The target was the SH2 domain of mouse phosphatidylinositol 3,4,5-trisphosphate 5-phosphatase 2, and the starting design was a 68-residue minibinder. Every structure and outcome here came from a model's predictions, not from experiment.

Target: WYHRDLSRAAAEELLARAGRDGSFLVRDSESVAGAFALCVLYQKHVHTYRILPDGEDFLAVQTSQGVPVRRFQTLGELIGLYAQPNQGLVCALLLPV

Starting design: QRRRARANREYRRRLIERNRILQQFLQQRQVAAARRYFELARGRLPEGEAEDFADDFQNLLALYEQQQ

Structure prediction before any mutation:
């Protein structure tokens, strides 16, 4: 599910071909060095969330105001939490692409 | 590394503040106002930051619609 050199356009094409809600991948951010983009397909649209490292090298998904910030040591642990429903994303991460 | 971490924190702060404004409009059920603010604010951003801001707005809208 981790695609180091995948562009935004290529990621959206891969997820569209998978075609199933909860299909997801992680790529490197094109805009923020050292950050990642979590891309999830939901109702025929790709929803992209930034995963930003903090100053202590923990990772956090940038979520809406009022949602507690969850910090993770690894992408694998982050995906494990967001595989559960109702964690603040548009849907759960169900199908690695 | 320290300069990159500082730049990332400042980038995050800018996006969080713009997203807070969008959320305030949505909390008041003012979707049209949220869209107008988004389009105006996006037009002043570098392309990469504008794309990140658009991702954030799409996510906020989807969550708002799930709760209606």
């Amino acid at each position: 599910w981790y695609h180091r050199d995948l562009s935004r356009a290529a990621a959206e094409e891969l997820l569209a071909r998978a075609g199933r809600d909860g299909s997801f991948l992680v790529r490197d951010s094109e805009s923020v060095a050292g950050a990642f983009a979590l891309c999830v397909l939901y109702q025929k649209h790709v929803h992209t969330y930034r995963i930003l490292p903090d100053g202590e090298d923990f990772l956090a998904v940038q979520t809406s105001q009022g949602v507690p910030v969850r910090r993770f040591q690894t992408l694998g642990e982050l995906i494990g939490l967001y595989a559960q429903p109702n964690q603040g994303l548009v849907c759960a991460l169900l199908l690695p692409v | 590394q320290r300069r990159r971490a500082r730049a990332n924190r400042e980038y995050r702060r800018r996006l969080i503040e713009r997203n807070r404004i969008l959320q305030q409009f949505l909390q008041q059920r003012q979707v049209a106002a949220a869209r107008r603010y988004f389009e105006l604010a996006r037009g002043r951003l570098p392309e990469g930051e504008a794309e990140d801001f658009a991702d954030d707005f799409q996510n906020l809208l989807a969550l708002y619609e799930q709760q209606q």

The binder sat on two helices. Its first ran past the target's Val32, Leu52, Gln62 and Gln65. Its third presented acidic side chains to the target's Arg8 and Arg50, then followed the strand around His47 to reach Tyr42 and Val90. Each trial mutated the binder and was compared with the baseline, the best design up to that point.

## Trial 1: Position 58

We begin in the third helix with glutamine 58 to leucine. The glutamine lay against the target's His47. When this mutation was introduced, predicted binding improved. Leucine kept the same neighbor, and probably offered the histidine ring a better nonpolar surface. Leu58 entered the baseline.

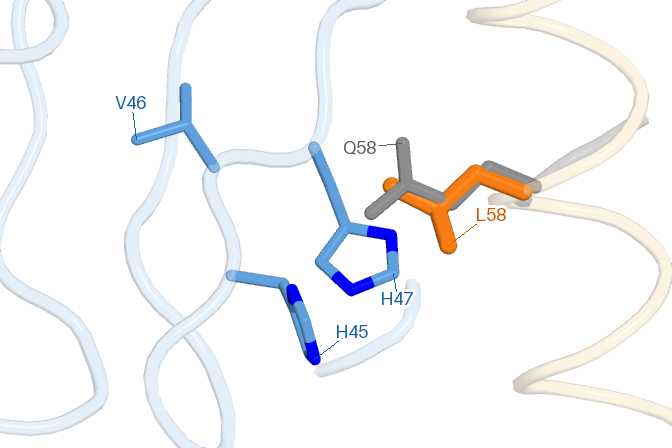
Glutamine 58 to leucine by the target's His47, with the old side chain gray, the new one orange and target residues blue. The close-ups each come from a single predicted structure, whose polar contacts are dashed; some don't hold up in repeat predictions, and the text doesn't count them.

## Trial 2: Positions 23 and 66

Next came glutamine 23 to threonine and glutamine 66 to tryptophan. Gln23 hydrogen-bonded to the target's Gln65 backbone, and Gln66 to its Tyr42 and Val90 backbone. The pair rendered the binder far less potent in the model. Neither replacement held a steady contact, so the lost hydrogen bonds were the likely cost, though the blame could not be divided.

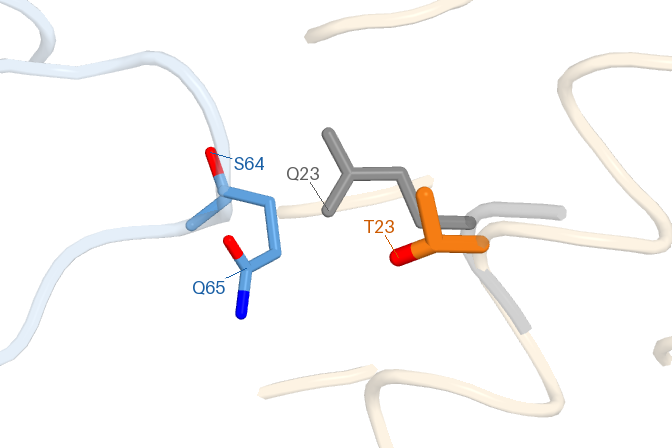
Glutamine 23 to threonine, with the target's Ser64 and Gln65.

## Trial 3: Positions 4 and 8

This trial combined arginine 4 to glutamate with asparagine 8 to arginine. The arginine rested on the target's Ala33, while the asparagine grazed Val32 and Ala33. Predicted engagement was preserved. The new arginine reached the target's Val32, Pro53 and Ala33 backbone, but Glu4 only brushed Ala33, so gains and losses may have canceled. The baseline stayed.

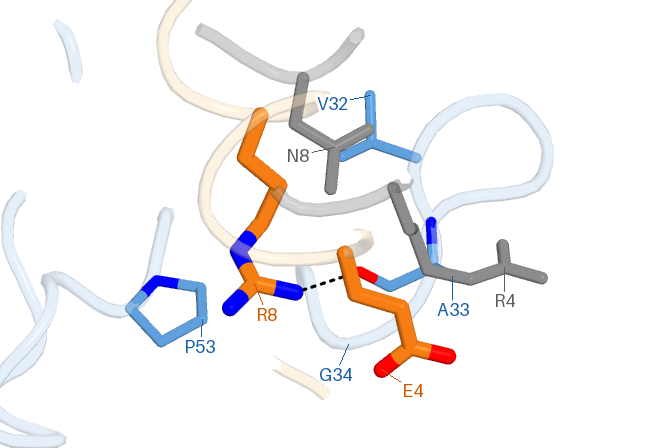
Arginine 4 to glutamate and asparagine 8 to arginine, near the target's Val32, Ala33 and Pro53.

## Trial 4: Positions 8 and 15

Asparagine 8 to arginine returned, now with leucine 15 to threonine. The asparagine skimmed the target's Val32 and Ala33, and the leucine its Arg50. With these introduced, computed binding improved. The arginine lay along the target's Val32 and Pro53, and Thr15 met its Gln62. Closer packing at either site could have helped, and both mutations were carried forward.

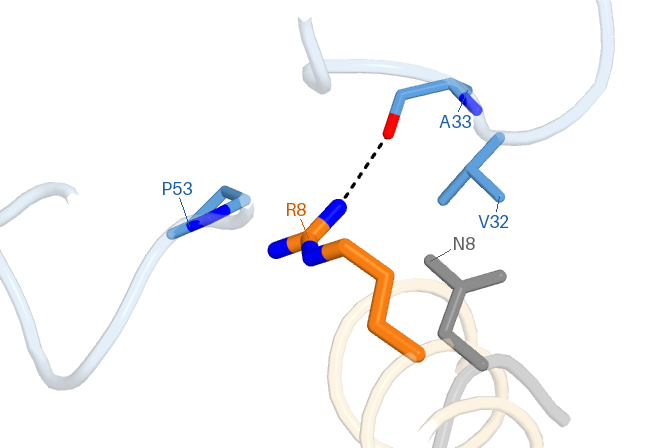
Asparagine 8 to arginine, with the target's Val32, Ala33 and Pro53.

## Trial 5: Positions 4 and 16

Arginine 4 to glutamate was then paired with isoleucine 16 to aspartate. Arg4 no longer had a steady partner, and Ile16 hardly reached the target's Gln62. The model rated this binder more potent. Asp16 and the neighboring Thr15 now hydrogen-bonded to Gln62, while Glu4 just grazed the target's Ala33. Satisfying the Gln62 amide was a plausible reason, although neither mutation was tested alone. Both joined the baseline.

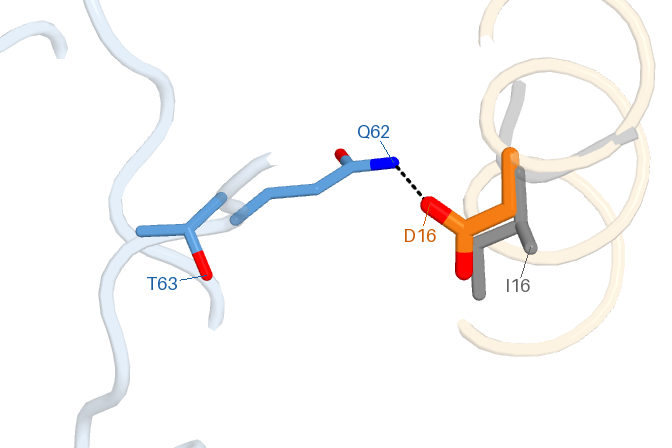
Isoleucine 16 to aspartate, with the target's Gln62 and Thr63.

## Trial 6: Position 8

Here the mutation was arginine 8 to isoleucine. The arginine touched the target's Val32 and Pro53 and hydrogen-bonded to the Ala33 and Pro53 backbone. Engagement was expected to be preserved. Isoleucine settled against the target's Leu52 and Pro53, suggesting that nonpolar packing could stand in for those bonds. The baseline kept arginine.

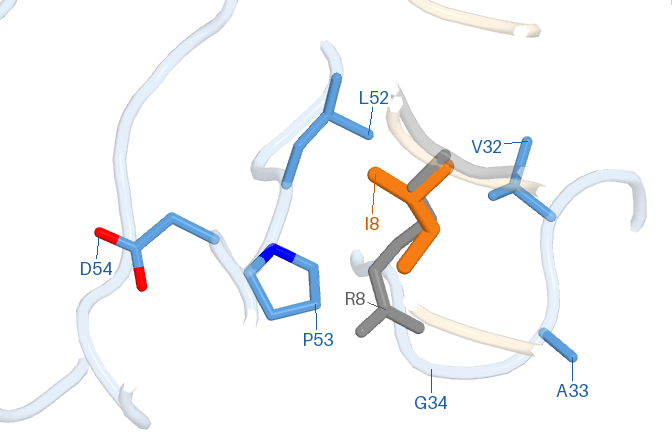
Arginine 8 to isoleucine, near the target's Val32, Leu52 and Pro53.

## Trial 7: Positions 58 and 60

Leucine 58 to threonine came with leucine 60 to arginine. Leu58 covered the target's His47, and Leu60 brushed its Ser64. When they were introduced, predicted binding weakened. Thr58 scarcely reached His47. Arg60 met the target's Gln65, which lost its contact with the binder's Arg20 and its hydrogen bond to Gln23. Either disturbance could have been responsible.

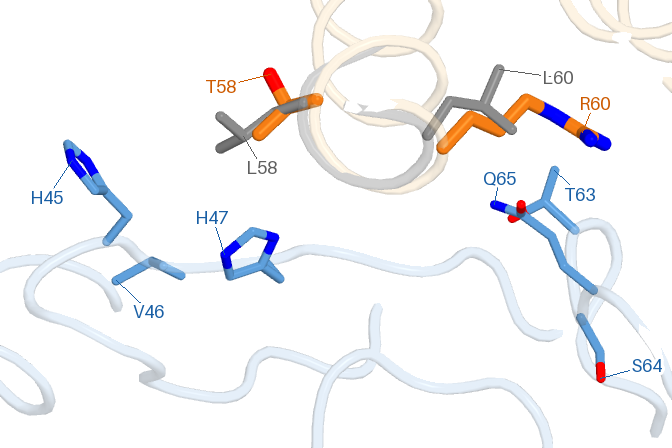
Leucine 58 to threonine and leucine 60 to arginine, near the target's His47, Ser64 and Gln65.

## Trial 8: Position 59

Now consider asparagine 59 to lysine. The asparagine hydrogen-bonded to the target's His47 and Thr48 backbone while resting on Tyr49. This single mutation made the binder far less potent by prediction. The model found no reliable pose, so there were no new contacts to read. Presumably a long, charged chain could not replace a compact amide that both donates and accepts hydrogen bonds.

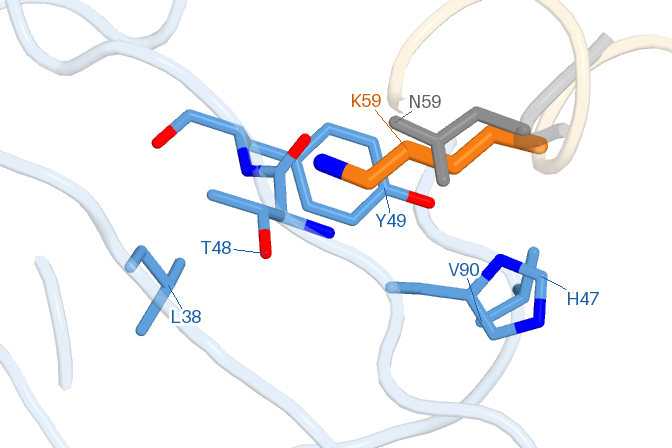
Asparagine 59 to lysine, laid onto the earlier design's pose, with the target's His47, Thr48 and Tyr49.

## Trial 9: Positions 51 and 66

Glutamate 51 to arginine accompanied glutamine 66 to isoleucine. The glutamate formed a salt bridge with the target's Arg8, close to its Glu30, and the glutamine bonded to its Tyr42 and Val90. Modelled engagement was severely impaired. Arg51 put positive charge beside the target's Arg8, and Ile66 touched Val90 without hydrogen bonding. Repulsion and lost bonds may both have contributed.

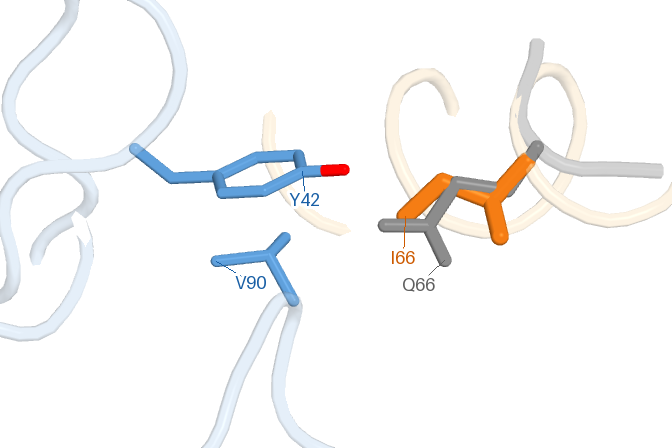
Glutamine 66 to isoleucine, with the target's Tyr42 and Val90.

## Trial 10: Position 4

Glutamate 4 to histidine changed a residue that only grazed the target's Ala33. Predicted binding was left essentially unchanged. Histidine made fuller contact with Ala33, but this edge of the interface seemed to matter little, and Glu4 stayed.

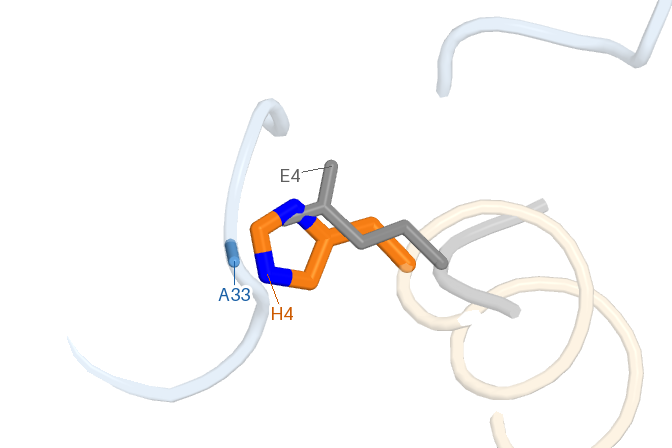
Glutamate 4 to histidine, with the target's Ala33.

## Trial 11: Position 63

Leucine 63 to glutamate replaced a side chain lightly touching the target's Ser64 and its loop from Gly88 to Val90. The binder was computed to be about equally potent. Glu63 hydrogen-bonded to Ser64, while the binder's Gln66 lost its bond to the target's Tyr42, perhaps an even trade. Leucine was retained.

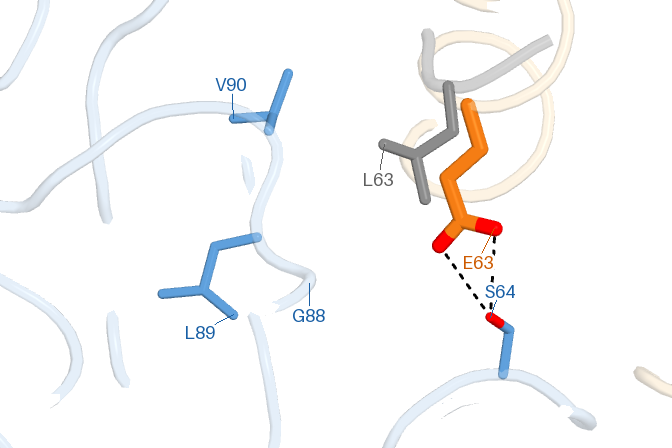
Leucine 63 to glutamate, with the target's Ser64, Gly88, Leu89 and Val90.

## Trial 12: Positions 23 and 59

This trial joined glutamine 23 to glutamate with asparagine 59 to glutamine. Gln23 held the target's Gln65 backbone, and Asn59 its His47, Thr48 and Tyr49. Predicted engagement was impaired. Glu23 kept the backbone bond, though the binder's Arg20 left Gln65. Gln59 lost the bond to His47, hinting that an extra methylene spoiled the fit, but the pairing left that uncertain.

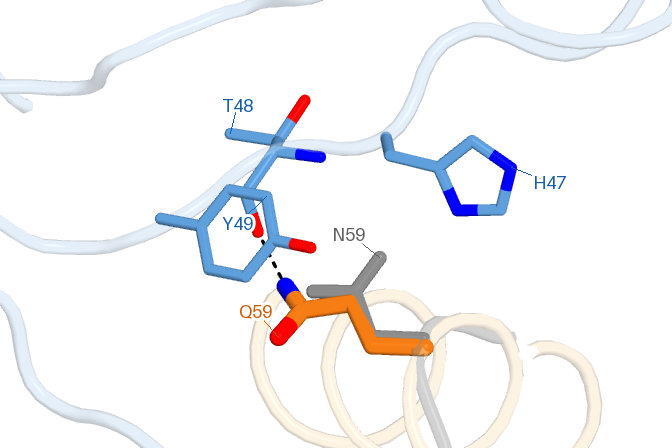
Asparagine 59 to glutamine, with the target's His47, Thr48 and Tyr49.

## Trial 13: Positions 59 and 60

Asparagine 59 to phenylalanine was tried with leucine 60 to histidine. The asparagine bonded to the target's His47 and Thr48, and the leucine skimmed its Ser64. With both introduced, computed binding weakened. Phe59 spread across the target's Tyr49, Thr63, Ser64, Leu89 and Val90, and His60 leaned on Ser64. The broader packing apparently did not repay the lost hydrogen bonds, though His60 may have shared the cost.

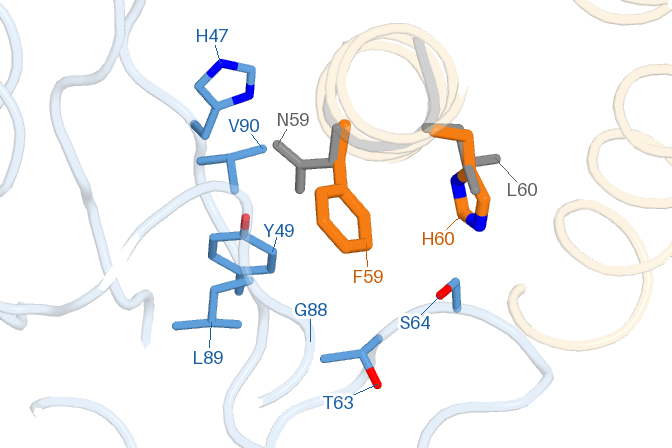
Asparagine 59 to phenylalanine and leucine 60 to histidine, near the target's Tyr49, Ser64 and Val90.

## Trial 14: Positions 20 and 48

Next were arginine 20 to glutamine and glycine 48 to serine. The arginine lay on the target's Gln65, and the glycine barely met its Ser31. The model found the binder about equally potent. Gln20 kept the Gln65 contact and Ser48 nestled against Ser31, so position 20 seemed not to need a charge. Neither was adopted.

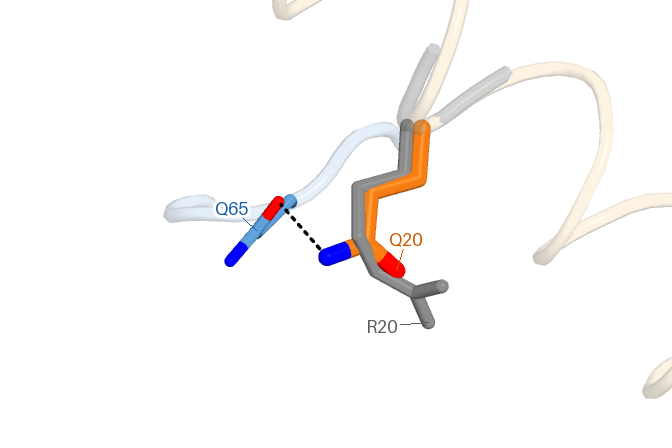
Arginine 20 to glutamine, with the target's Gln65.

## Trial 15: Positions 20 and 55

Arginine 20 to leucine came with aspartate 55 to asparagine. Arg20 touched the target's Gln65, while Asp55 formed a salt bridge with its Arg8 and rested on Thr48. Predicted engagement was preserved, and the baseline stood. The replacements still met Gln65 and Thr48, but the bridge was gone. Perhaps the binder's Glu51 and Asp52 sufficed to balance the target's Arg8.

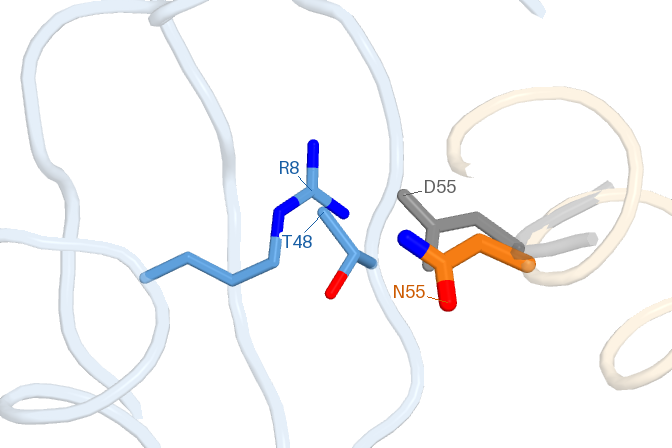
Aspartate 55 to asparagine, with the target's Arg8 and Thr48.

## Trial 16: Positions 11 and 20

Tyrosine 11 to tryptophan was combined with arginine 20 to glutamine. The tyrosine lay against the target's Val32 and Arg50, and the arginine against its Gln65. Modelled binding weakened sharply. Those contacts survived and Trp11 also reached the target's Leu52, but the binder's Thr15 lost its bond to Gln62. Since Gln20 had been tolerated earlier, the larger ring was the likelier cause, though the contacts hardly explained so large a drop.

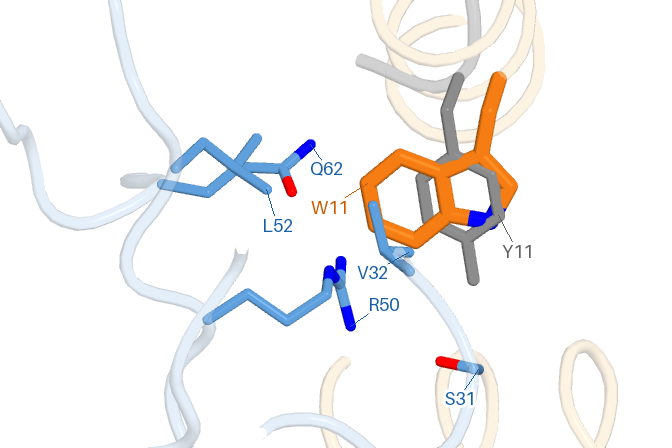
Tyrosine 11 to tryptophan, near the target's Val32, Arg50, Leu52 and Gln62.

## Trial 17: Positions 12 and 63

Arginine 12 to glutamate went with leucine 63 to isoleucine. Arg12 rested on the target's Leu52, and Leu63 grazed its Ser64 and the loop around Val90. The binder was predicted to be less potent. Ile63 touched Val90, and Glu12 hydrogen-bonded to the target's Gln62, while the binder's Thr15 and Asp16 lost their bonds to it. The glutamate may have displaced better partners.

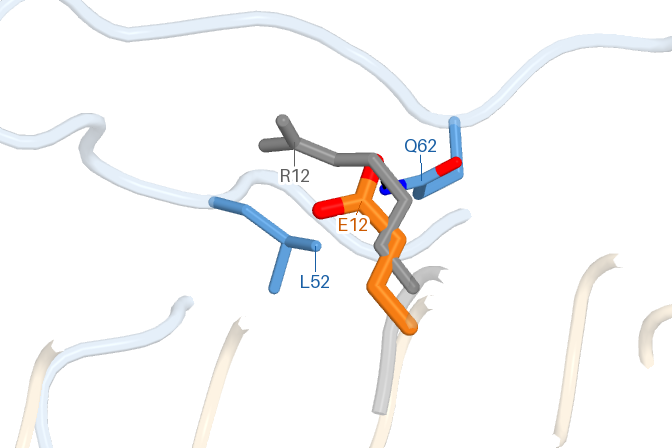
Arginine 12 to glutamate, with the target's Leu52 and Gln62.

## Trial 18: Positions 55 and 66

Aspartate 55 to threonine was paired with glutamine 66 to valine. The aspartate engaged the target's Arg8 and Thr48, and the glutamine its Tyr42 and Val90. Computed engagement was greatly impaired. Thr55 kept only the Thr48 contact, and Val66 had no steady partner. Because the salt bridge had seemed dispensable in trial 15, suspicion fell mainly on losing Gln66.

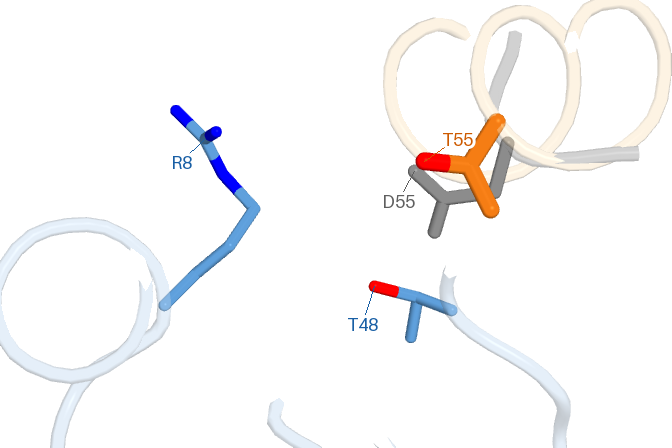
Aspartate 55 to threonine, with the target's Arg8 and Thr48.

## Trial 19: Positions 12 and 51

Arginine 12 to isoleucine came with glutamate 51 to glutamine. The arginine touched the target's Leu52, and the glutamate bridged to its Arg8. Predicted binding was essentially unchanged, so neither was kept. Ile12 lay against the target's Leu52 and Gln62. Gln51 still touched the target's Arg8, but the salt bridges from binder positions 51 and 52 to it disappeared. Added packing, or less repulsion from the target's Glu30, may have compensated.

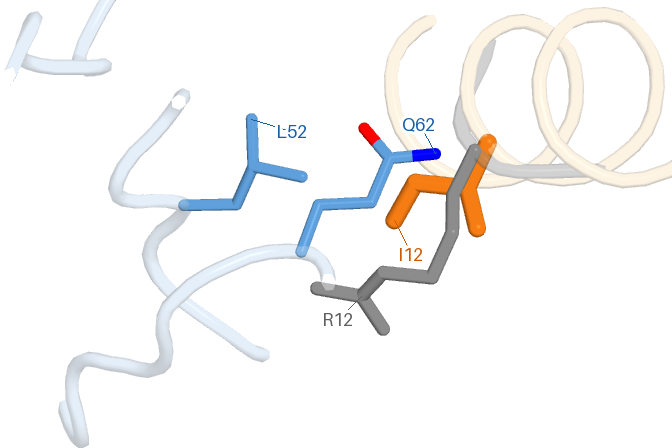
Arginine 12 to isoleucine, with the target's Leu52 and Gln62.

## What the target wants

The best design was the baseline from trial 5, carrying Glu4, Arg8, Thr15, Asp16 and Leu58. It was predicted to bind far better than the start.

Final design: QRREARARREYRRRTDERNRILQQFLQQRQVAAARRYFELARGRLPEGEAEDFADDFLNLLALYEQQQ

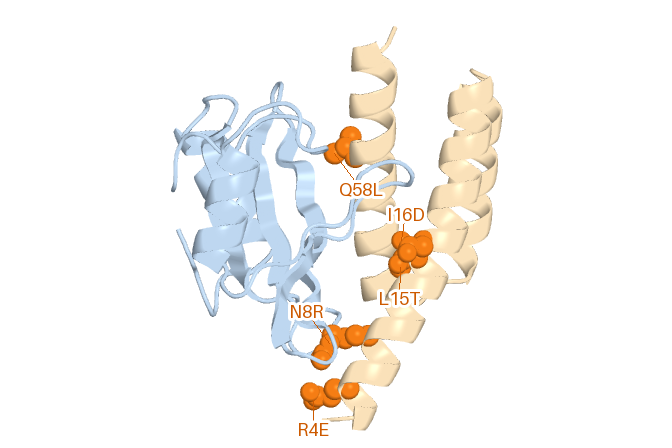
The final complex, with the target pale blue, the binder pale orange and the side chains that differ from the start as orange spheres.

Above all, the predictions favored well-placed amides on the binder's third helix: Asn59 for the target's His47 and Thr48 backbone, and Gln66 for its Tyr42 and Val90 backbone. Every variant replacing either fared worse, although Gln66 was never changed alone. They also favored Leu58 against the target's His47, and acidic residues at binder positions 51, 52, 55 and 56 facing its Arg8 and Arg50. Neutral amides were tolerated at 51 or 55, whereas positive charge at 51 looked risky.

On the first helix, the predictions favored Tyr11 against the target's Val32 and Arg50, small polar residues at 15 and 16 for its Gln62, and Gln23 for its Gln65 backbone. Binder position 8 accepted arginine or isoleucine against the target's Pro53, and positions 4 and 20 were permissive. The changes to avoid, judging from paired mutations, were tryptophan at 11, glutamate at 12 and arginine at 60, along with trading a well-placed hydrogen bond for bulk alone.